Designing an antibody Fv against Mycobacterium tuberculosis MT3158

The Fv covers a surface of the uncharacterized protein MT3158 that is made mostly of loops and is rich in arginine and histidine. All structures and binding effects here are predictions; none of these antibodies has been made or assayed.

Target: MVRETRVRVARVYEDIDPDDGQRVLVDRIWPHGIRKDDQRVGIWCKDVAPSKELREWYHHQPERFDEFASRYQEELHDSAALAELRKLTGRSVVTPVTATRHVARSHAAVLAQLLNGR

Starting Fv: VH: QVQLQQSGPRLVRPSQTLSLTCAISGDSVTNKEAGWSWIRQSPSRGLEWLGRTIYNDDWDDDYAVSVKSRITVNPDTSRNQFTLQLNSVTPEDTALYYCARERVGGKDGGSGFDYWGQGTLVTVSS VL: QSALTQPASVSGSPGQSITISCTGTSSDVGFYDFVSWYQQHPDKAPKVLLYEVSKRPSGVSSRFSGSKSGNTASLTISGLQAEDQADYHCSSVTDDNRYVFGGGTKLTVL

Predicted structure:
């Protein structure tokens, strides 16, 4: 039964939504101002984050998002970290969370699409 | 009320180590909702953040790229203070040095630097 | 060279409003909402006026307000008063959690 067909992403700073299921922090660098025991993080899966090279190339430039998404998906091919995230989706909605305020053009949005679409 | 009281030498010779201390009252250096920073100010560079330490079950340190090879920020829990150690100083390190607190771990993250020490003018000269 | 760009000086008359800009990049001002503004009178330590773009600490006058669009943050001072004559600094947190400051703006009240 498909329970959660919508793409779910959130900023780590937002209050936990009961419909989030398992929140997973997908940033490589720990978010500013967040304590390590903060419940809003859920699981920290830093190894699923884009490579340093790809993140620096993207530099949060929105016109590069389509190419970023394509290159990020190539990085995720055979990723053990992505495989672990997919296992979690067998139990509940998984909600990637990230620090950036522009969530829709982030690696978290790419991950949410992958997790929902297979 | 929180107060930060600075102490340390005002004259340091080139190639030596600059050491400053910031004593905390009204808060604890192990406050998990606080970060403890050193910031300096000069006419040529304005305000410049140097580094910080944060207690979150262990000590996390971050330093500005420009000084990271020469700087250490050390907490001292028994004296409720934190120190700046800047090695191999040159005249370009002459500045007014501040310690500062930032609240962290709130609902929206950080508060900016809400408490500052009185400032210590350090001259690096022969 | 400061990481964030502010005008070197601004001026206004008592009662007027003025705005000070702070421009960075997508990796600092544009990345988080952790922009702060500080007022600094001569021979005094800076004092935080705003944090998280627009939030005002207790005890700071509502004449100080803040906003951000893209990579530029703004401080607006309404109802300008003589005691507002000071230096104003912006800061931001970078995407690698370091702090950067603007070069400062000297406000003169005519």

Binder residues are marked HC (heavy chain) or LC (light chain), and unmarked residues belong to the target. Numbering is sequential along each chain. Each mutant is built on the running best and compared with it.

1. HC Asn56Gln/LC Phe31Ser leaves predicted binding about unchanged and is not kept. In a shifted pose, HC Gln56 in CDR-H2 leaves Lys36 for Trp30, Trp44 and Lys46, and LC Ser31 in CDR-L1 trades His60 and Thr100 for Arg11 and Arg101. New salt bridges from HC Asp58 and HC Asp60 to Arg28 may offset the losses.

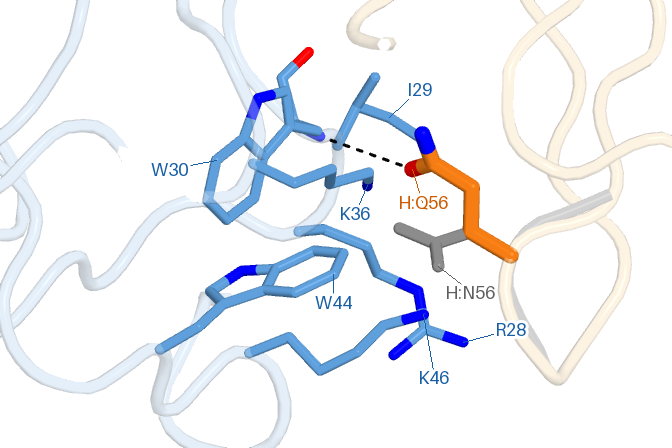
HC Asn56Gln near Trp30, Lys36, Trp44 and Lys46, with the old side chain gray, the new one orange and target residues blue. The close-ups each come from a single predicted structure, whose polar contacts are dashed; the description keeps to bonds found in a majority of the models.

2. HC Val104Ile/LC Asp95Glu/LC Arg98Lys ranks slightly better and becomes the running best. In CDR-H3, HC Ile104 rests against Gly33, which valine only grazes. In CDR-L3, LC Glu95 keeps the salt bridge to Arg55 and adds packing, while LC Lys98 makes no lasting contact. Extra reach at the first two sites may explain the gain.

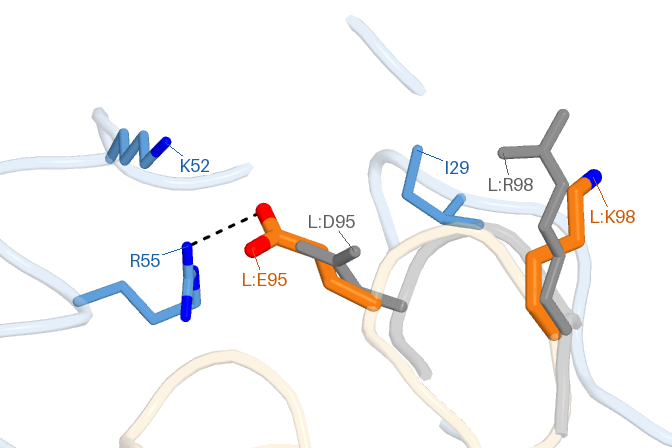
LC Asp95Glu/LC Arg98Lys with Ile29, Lys52 and Arg55.

3. HC Ile104Leu/LC Val93Glu is predicted to be highly damaging and is dropped. The original side chains lie against Gly33 and His32, respectively, but the mutant has no reliable pose. Burying a charge beside His32 could be costly, though neither swap can be singled out.

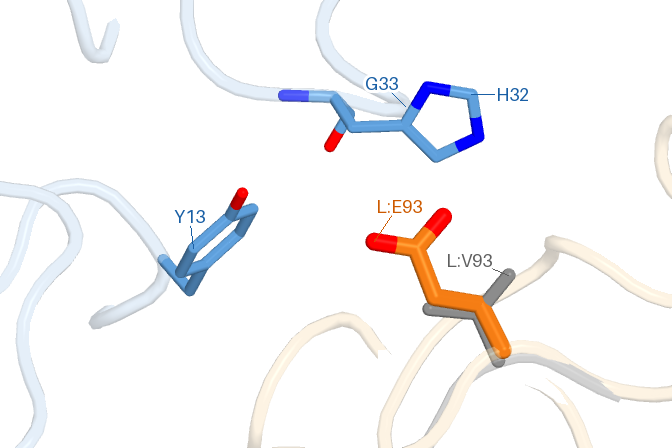
LC Val93Glu with Tyr13, His32 and Gly33.

4. HC Ile104Val/HC Gly106Ser/LC Phe31Tyr/LC Glu95Asp is predicted to be neutral, so the running best stands. LC Tyr31 settles against His60 and Thr100, where phenylalanine only brushes His60. The shorter HC Val104 and LC Asp95 give up packing, and HC Ser106 adds little contact. Gains and losses may cancel.

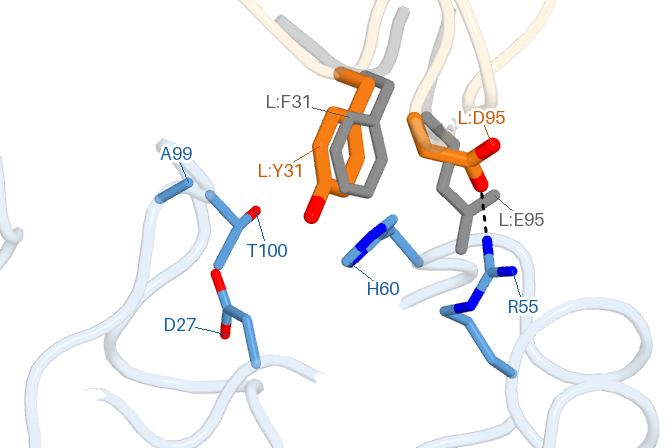
LC Phe31Tyr/LC Glu95Asp with Arg55, His60 and Thr100.

5. With HC Asn56Asp/HC Gly110Ala, predicted binding is reduced, and neither swap is kept. In the running best, HC Asn56 hydrogen-bonds to Arg35 and HC Gly110 has no stable partner. The mutant cannot be placed with confidence, so contacts do not explain the drop.

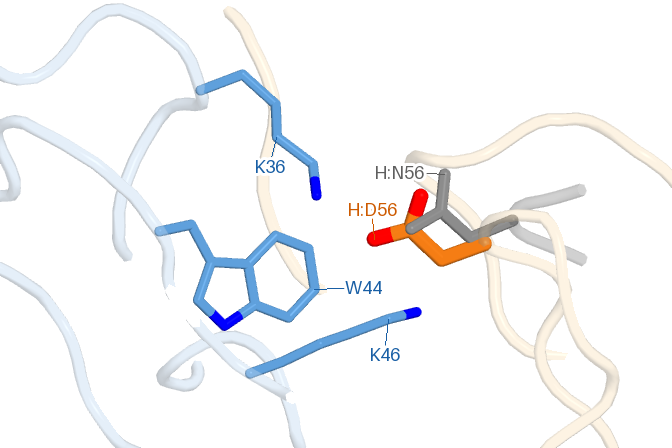
HC Asn56Asp with Lys36, Trp44 and Lys46.

6. HC Arg103Lys/HC Asp108Gly/LC Phe31Tyr/LC Tyr99Trp slightly improves predicted binding and is carried forward. LC Tyr31 lies against His60, Ala99 and Thr100, and LC Glu95 now reaches His60. LC Trp99 still covers His32, without tyrosine's hydrogen bond. The HC sites hardly meet the target, so fuller LC packing is the likelier source of the gain.

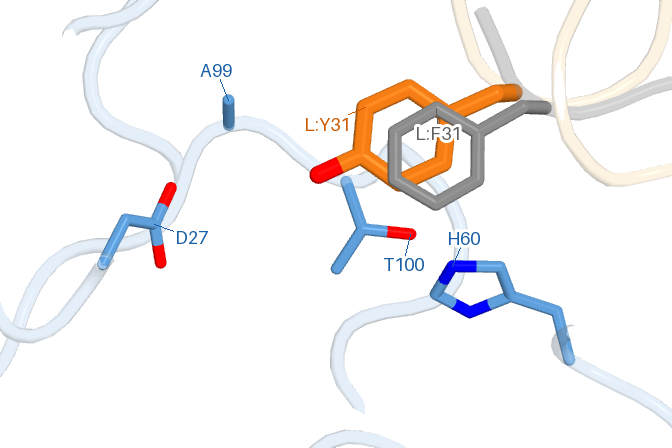
LC Phe31Tyr with His60, Ala99 and Thr100.

7. HC Thr30Ser/HC Asn56Gln is expected to be a weaker binder and is set aside. HC position 30 stays off the target, while HC Gln56 moves from Lys36 to Trp30, Trp44 and Lys46. The pose shifts, and HC Asp58 pairs with Arg28 and Lys46. CDR-H3 loses its packing and backbone hydrogen bond at Gly33, which the new contacts apparently fail to repay.

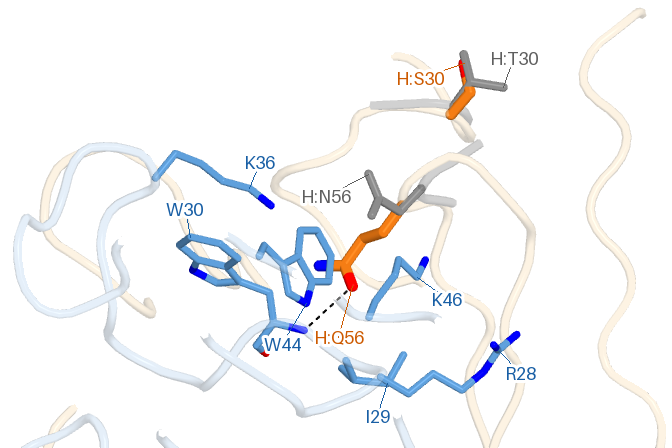
HC Thr30Ser/HC Asn56Gln with Trp30, Lys36, Trp44 and Lys46.

8. HC Asn56Gln/LC Asn97Gly ranks far worse and is discarded. LC Asn97 hydrogen-bonds to His32 and the Trp30 backbone, and glycine has no side chain to offer them. That is a plausible cause, but the pose is uncertain and the HC swap beside Lys36 may contribute.

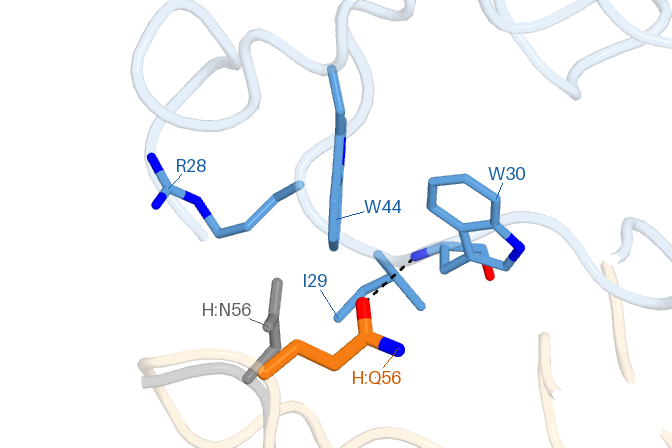
HC Asn56Gln with Arg28, Ile29, Trp30 and Trp44.

9. HC Glu33Asp/HC Asp58Lys is predicted to be beneficial and becomes the running best. In CDR-H1, HC Asp33 forms a salt bridge with Arg35, which glutamate only skims in the preceding design. HC position 58 has no steady contact before or after. The bridge probably helps, though the charge reversal could act indirectly.

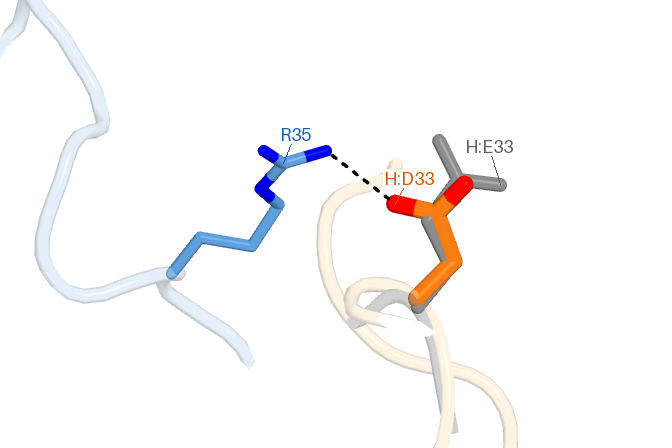
HC Glu33Asp with Arg35.

10. HC Asp33Glu/HC Ile104Val/LC Glu95Asp/LC Trp99Tyr greatly reduces predicted binding and is dropped. HC Glu33 holds the Arg35 bridge here, but LC Asp95 loses Arg55 and contacts His59 and His60. Salt bridges from HC Asp60 to Lys36 and HC Lys107 to Asp15 also disappear. Losing Arg55 may matter, but is not isolated.

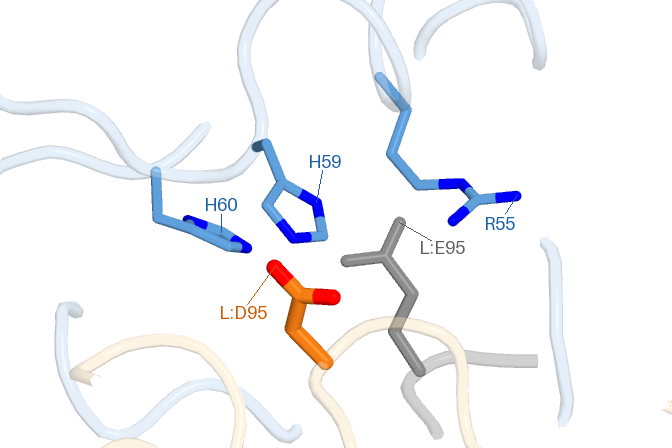
LC Glu95Asp with Arg55, His59 and His60.

11. HC Gly105Thr/HC Gly109Asn/LC Tyr32His is predicted to be deleterious and is not kept. LC Tyr32 fits against Tyr13, His32 and Ala99 and hydrogen-bonds to the His32 backbone, whereas the smaller histidine makes only glancing contacts. The backbone bond to Gly33 passes from HC position 105 to HC Asn109, and HC Ile104 lifts off Gly33. Either loop's changes could be responsible.

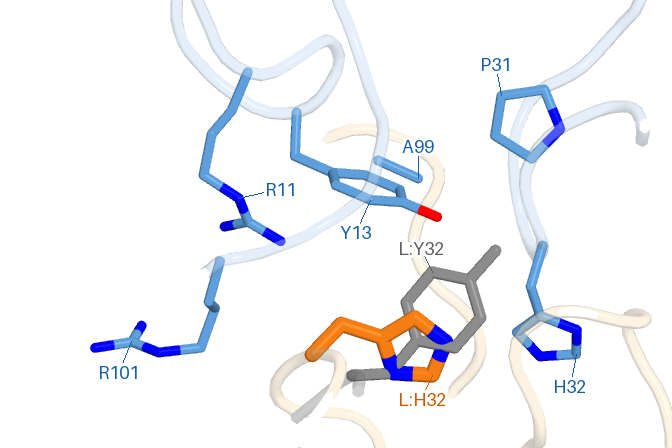
LC Tyr32His with Tyr13, His32 and Ala99.

12. HC Asn56Glu/HC Glu102Val/HC Lys107Gln/LC Phe34Leu is expected to be a much weaker binder and is rejected. HC Val102 loses the hydrogen bond to His32, HC Gln107 exchanges Asp15 and Arg40 for Arg35, and LC Leu34 loses Tyr13. HC Glu56 gains a salt bridge to Lys36, but the whole pose differs, which obscures individual effects.

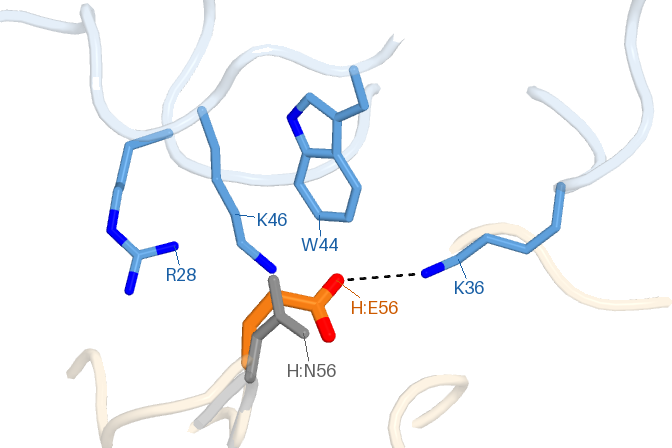
HC Asn56Glu with Arg28, Lys36, Trp44 and Lys46.

13. HC Asp57Gly/HC Ile104Val/HC Gly108Asp is predicted to be tolerated, without displacing the running best. HC positions 57 and 108 make little or no contact in either form. HC Val104 loosens the packing at Gly33 and Arg35, suggesting that isoleucine's extra carbon contributes little.

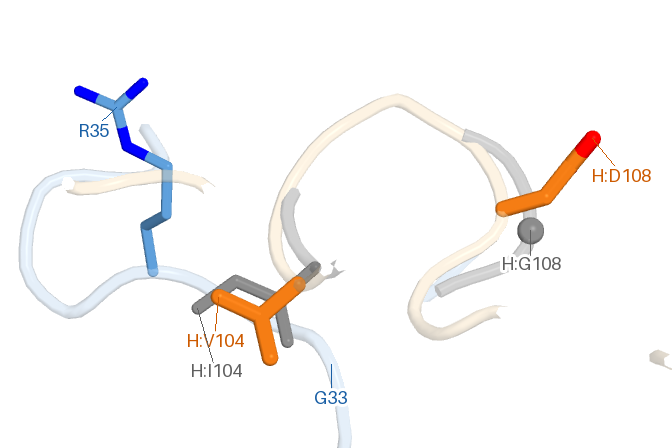
HC Ile104Val/HC Gly108Asp with Gly33 and Arg35.

14. HC Asp33Glu/HC Asn56Asp ranks about the same and is not carried forward. Either acid at HC position 33 pairs with Arg35, so charge seems to matter more than length. HC Asp56 adds a hydrogen bond to the Lys36 backbone while HC Asp60 loses its bridge to that lysine, perhaps an even exchange.

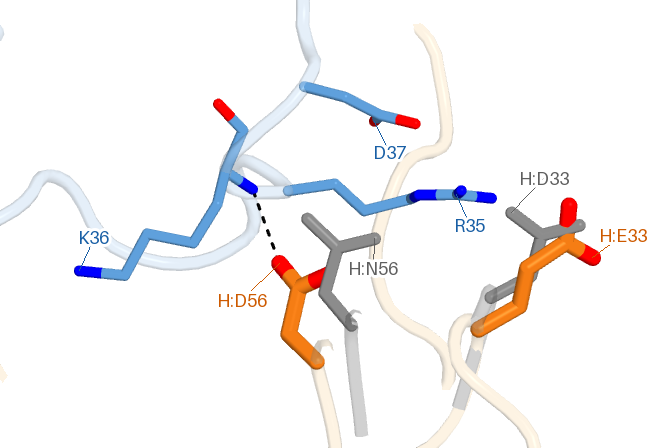
HC Asp33Glu/HC Asn56Asp with Arg35, Lys36 and Asp37.

15. For HC Ala34Val/HC Glu102Asp/HC Lys103Glu/LC Glu95Asp, predicted binding is sharply reduced, and the running best stays. HC Asp102 loses the His32 hydrogen bond, and LC Asp95 releases Arg55 and His60. The pose shifts, breaking the bridges to Arg35 and Lys36. The shorter acids may lack reach, although the other swaps, both off the target, could reshape the loops.

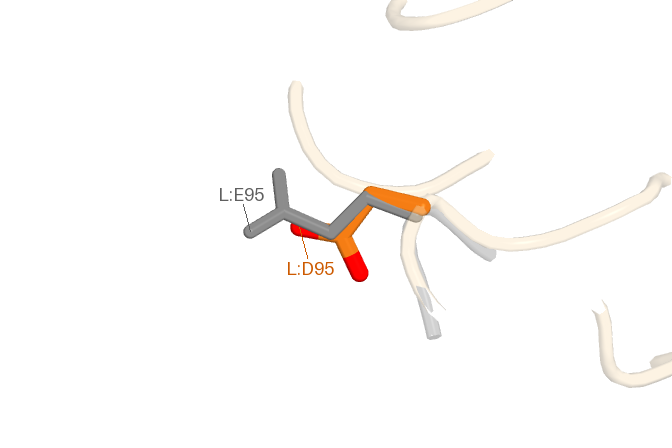
Close-up of LC Glu95Asp.

16. HC Thr30Ser/HC Asn56Gln is predicted to be advantageous and is kept. HC Ser30 makes no steady contact, while HC Gln56 stays on Lys36, hydrogen-bonds to its backbone and also lies against Arg35. LC Asp33 gains a bridge to Arg11 as HC Asp60 loses its bridge to Lys36. The same swaps rank worse in mutant 7, which lacks only HC Glu33Asp/HC Asp58Lys. Anchoring Arg35, or removing an acid that pairs with Arg28 and Lys46, may prevent the shift seen there.

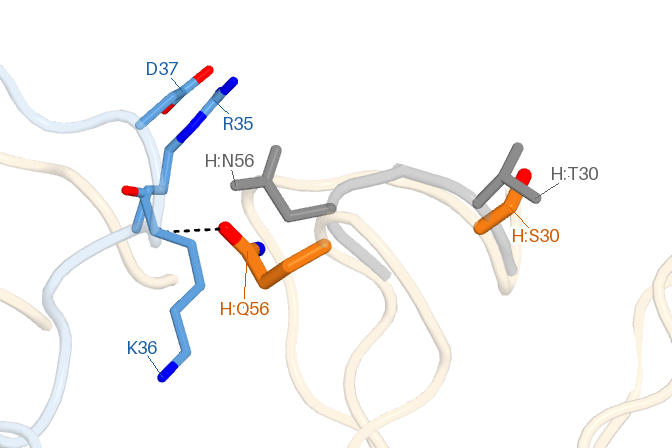
HC Thr30Ser/HC Asn56Gln with Arg35, Lys36 and Asp37.

The overall best is mutant 16, which also carries the swaps of mutants 2, 6 and 9. It ranks far better than the starting Fv, and its interface is predicted with moderate confidence.

Final Fv: VH: QVQLQQSGPRLVRPSQTLSLTCAISGDSVSNKDAGWSWIRQSPSRGLEWLGRTIYQDKWDDDYAVSVKSRITVNPDTSRNQFTLQLNSVTPEDTALYYCAREKIGGKGGGSGFDYWGQGTLVTVSS VL: QSALTQPASVSGSPGQSITISCTGTSSDVGYYDFVSWYQQHPDKAPKVLLYEVSKRPSGVSSRFSGSKSGNTASLTISGLQAEDQADYHCSSVTEDNKWVFGGGTKLTVL

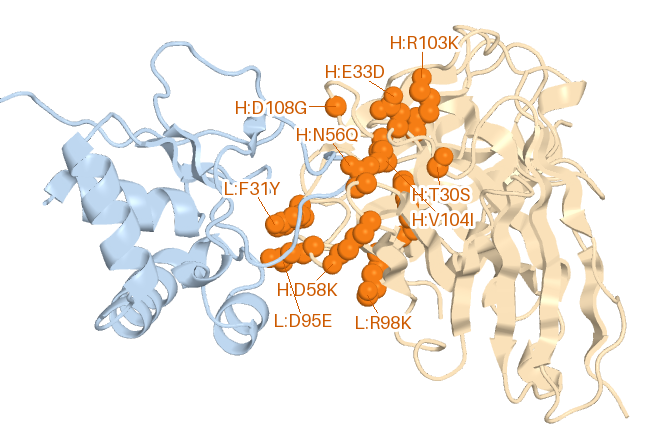
The final complex, with the target pale blue, the binder pale orange and side chains that differ from the start as orange spheres.

The predictions favor a binder that encloses the target's His32 with aromatics at LC positions 32, 34 and 99, a small hydrophobic LC Val93, and hydrogen bonds from LC Asn97 and HC Glu102. Nearby, they favor HC Gly105 and isoleucine or valine at HC position 104 against Gly33, and LC Tyr31 against His60, Ala99 and Thr100.

Around this core, the favored designs meet arginines with acids: LC Asp33 for Arg11 and Arg101, either acid at HC position 33 for Arg35, and LC Glu95, which holds Arg55 more consistently than aspartate. Glutamine at HC position 56 is favored only alongside HC Asp33 and HC Lys58. Since every mutant combines swaps, single-position preferences remain inferences, but the predictions argue against charging LC position 93, shrinking the side chains around His32, or giving up the Arg55 salt bridge.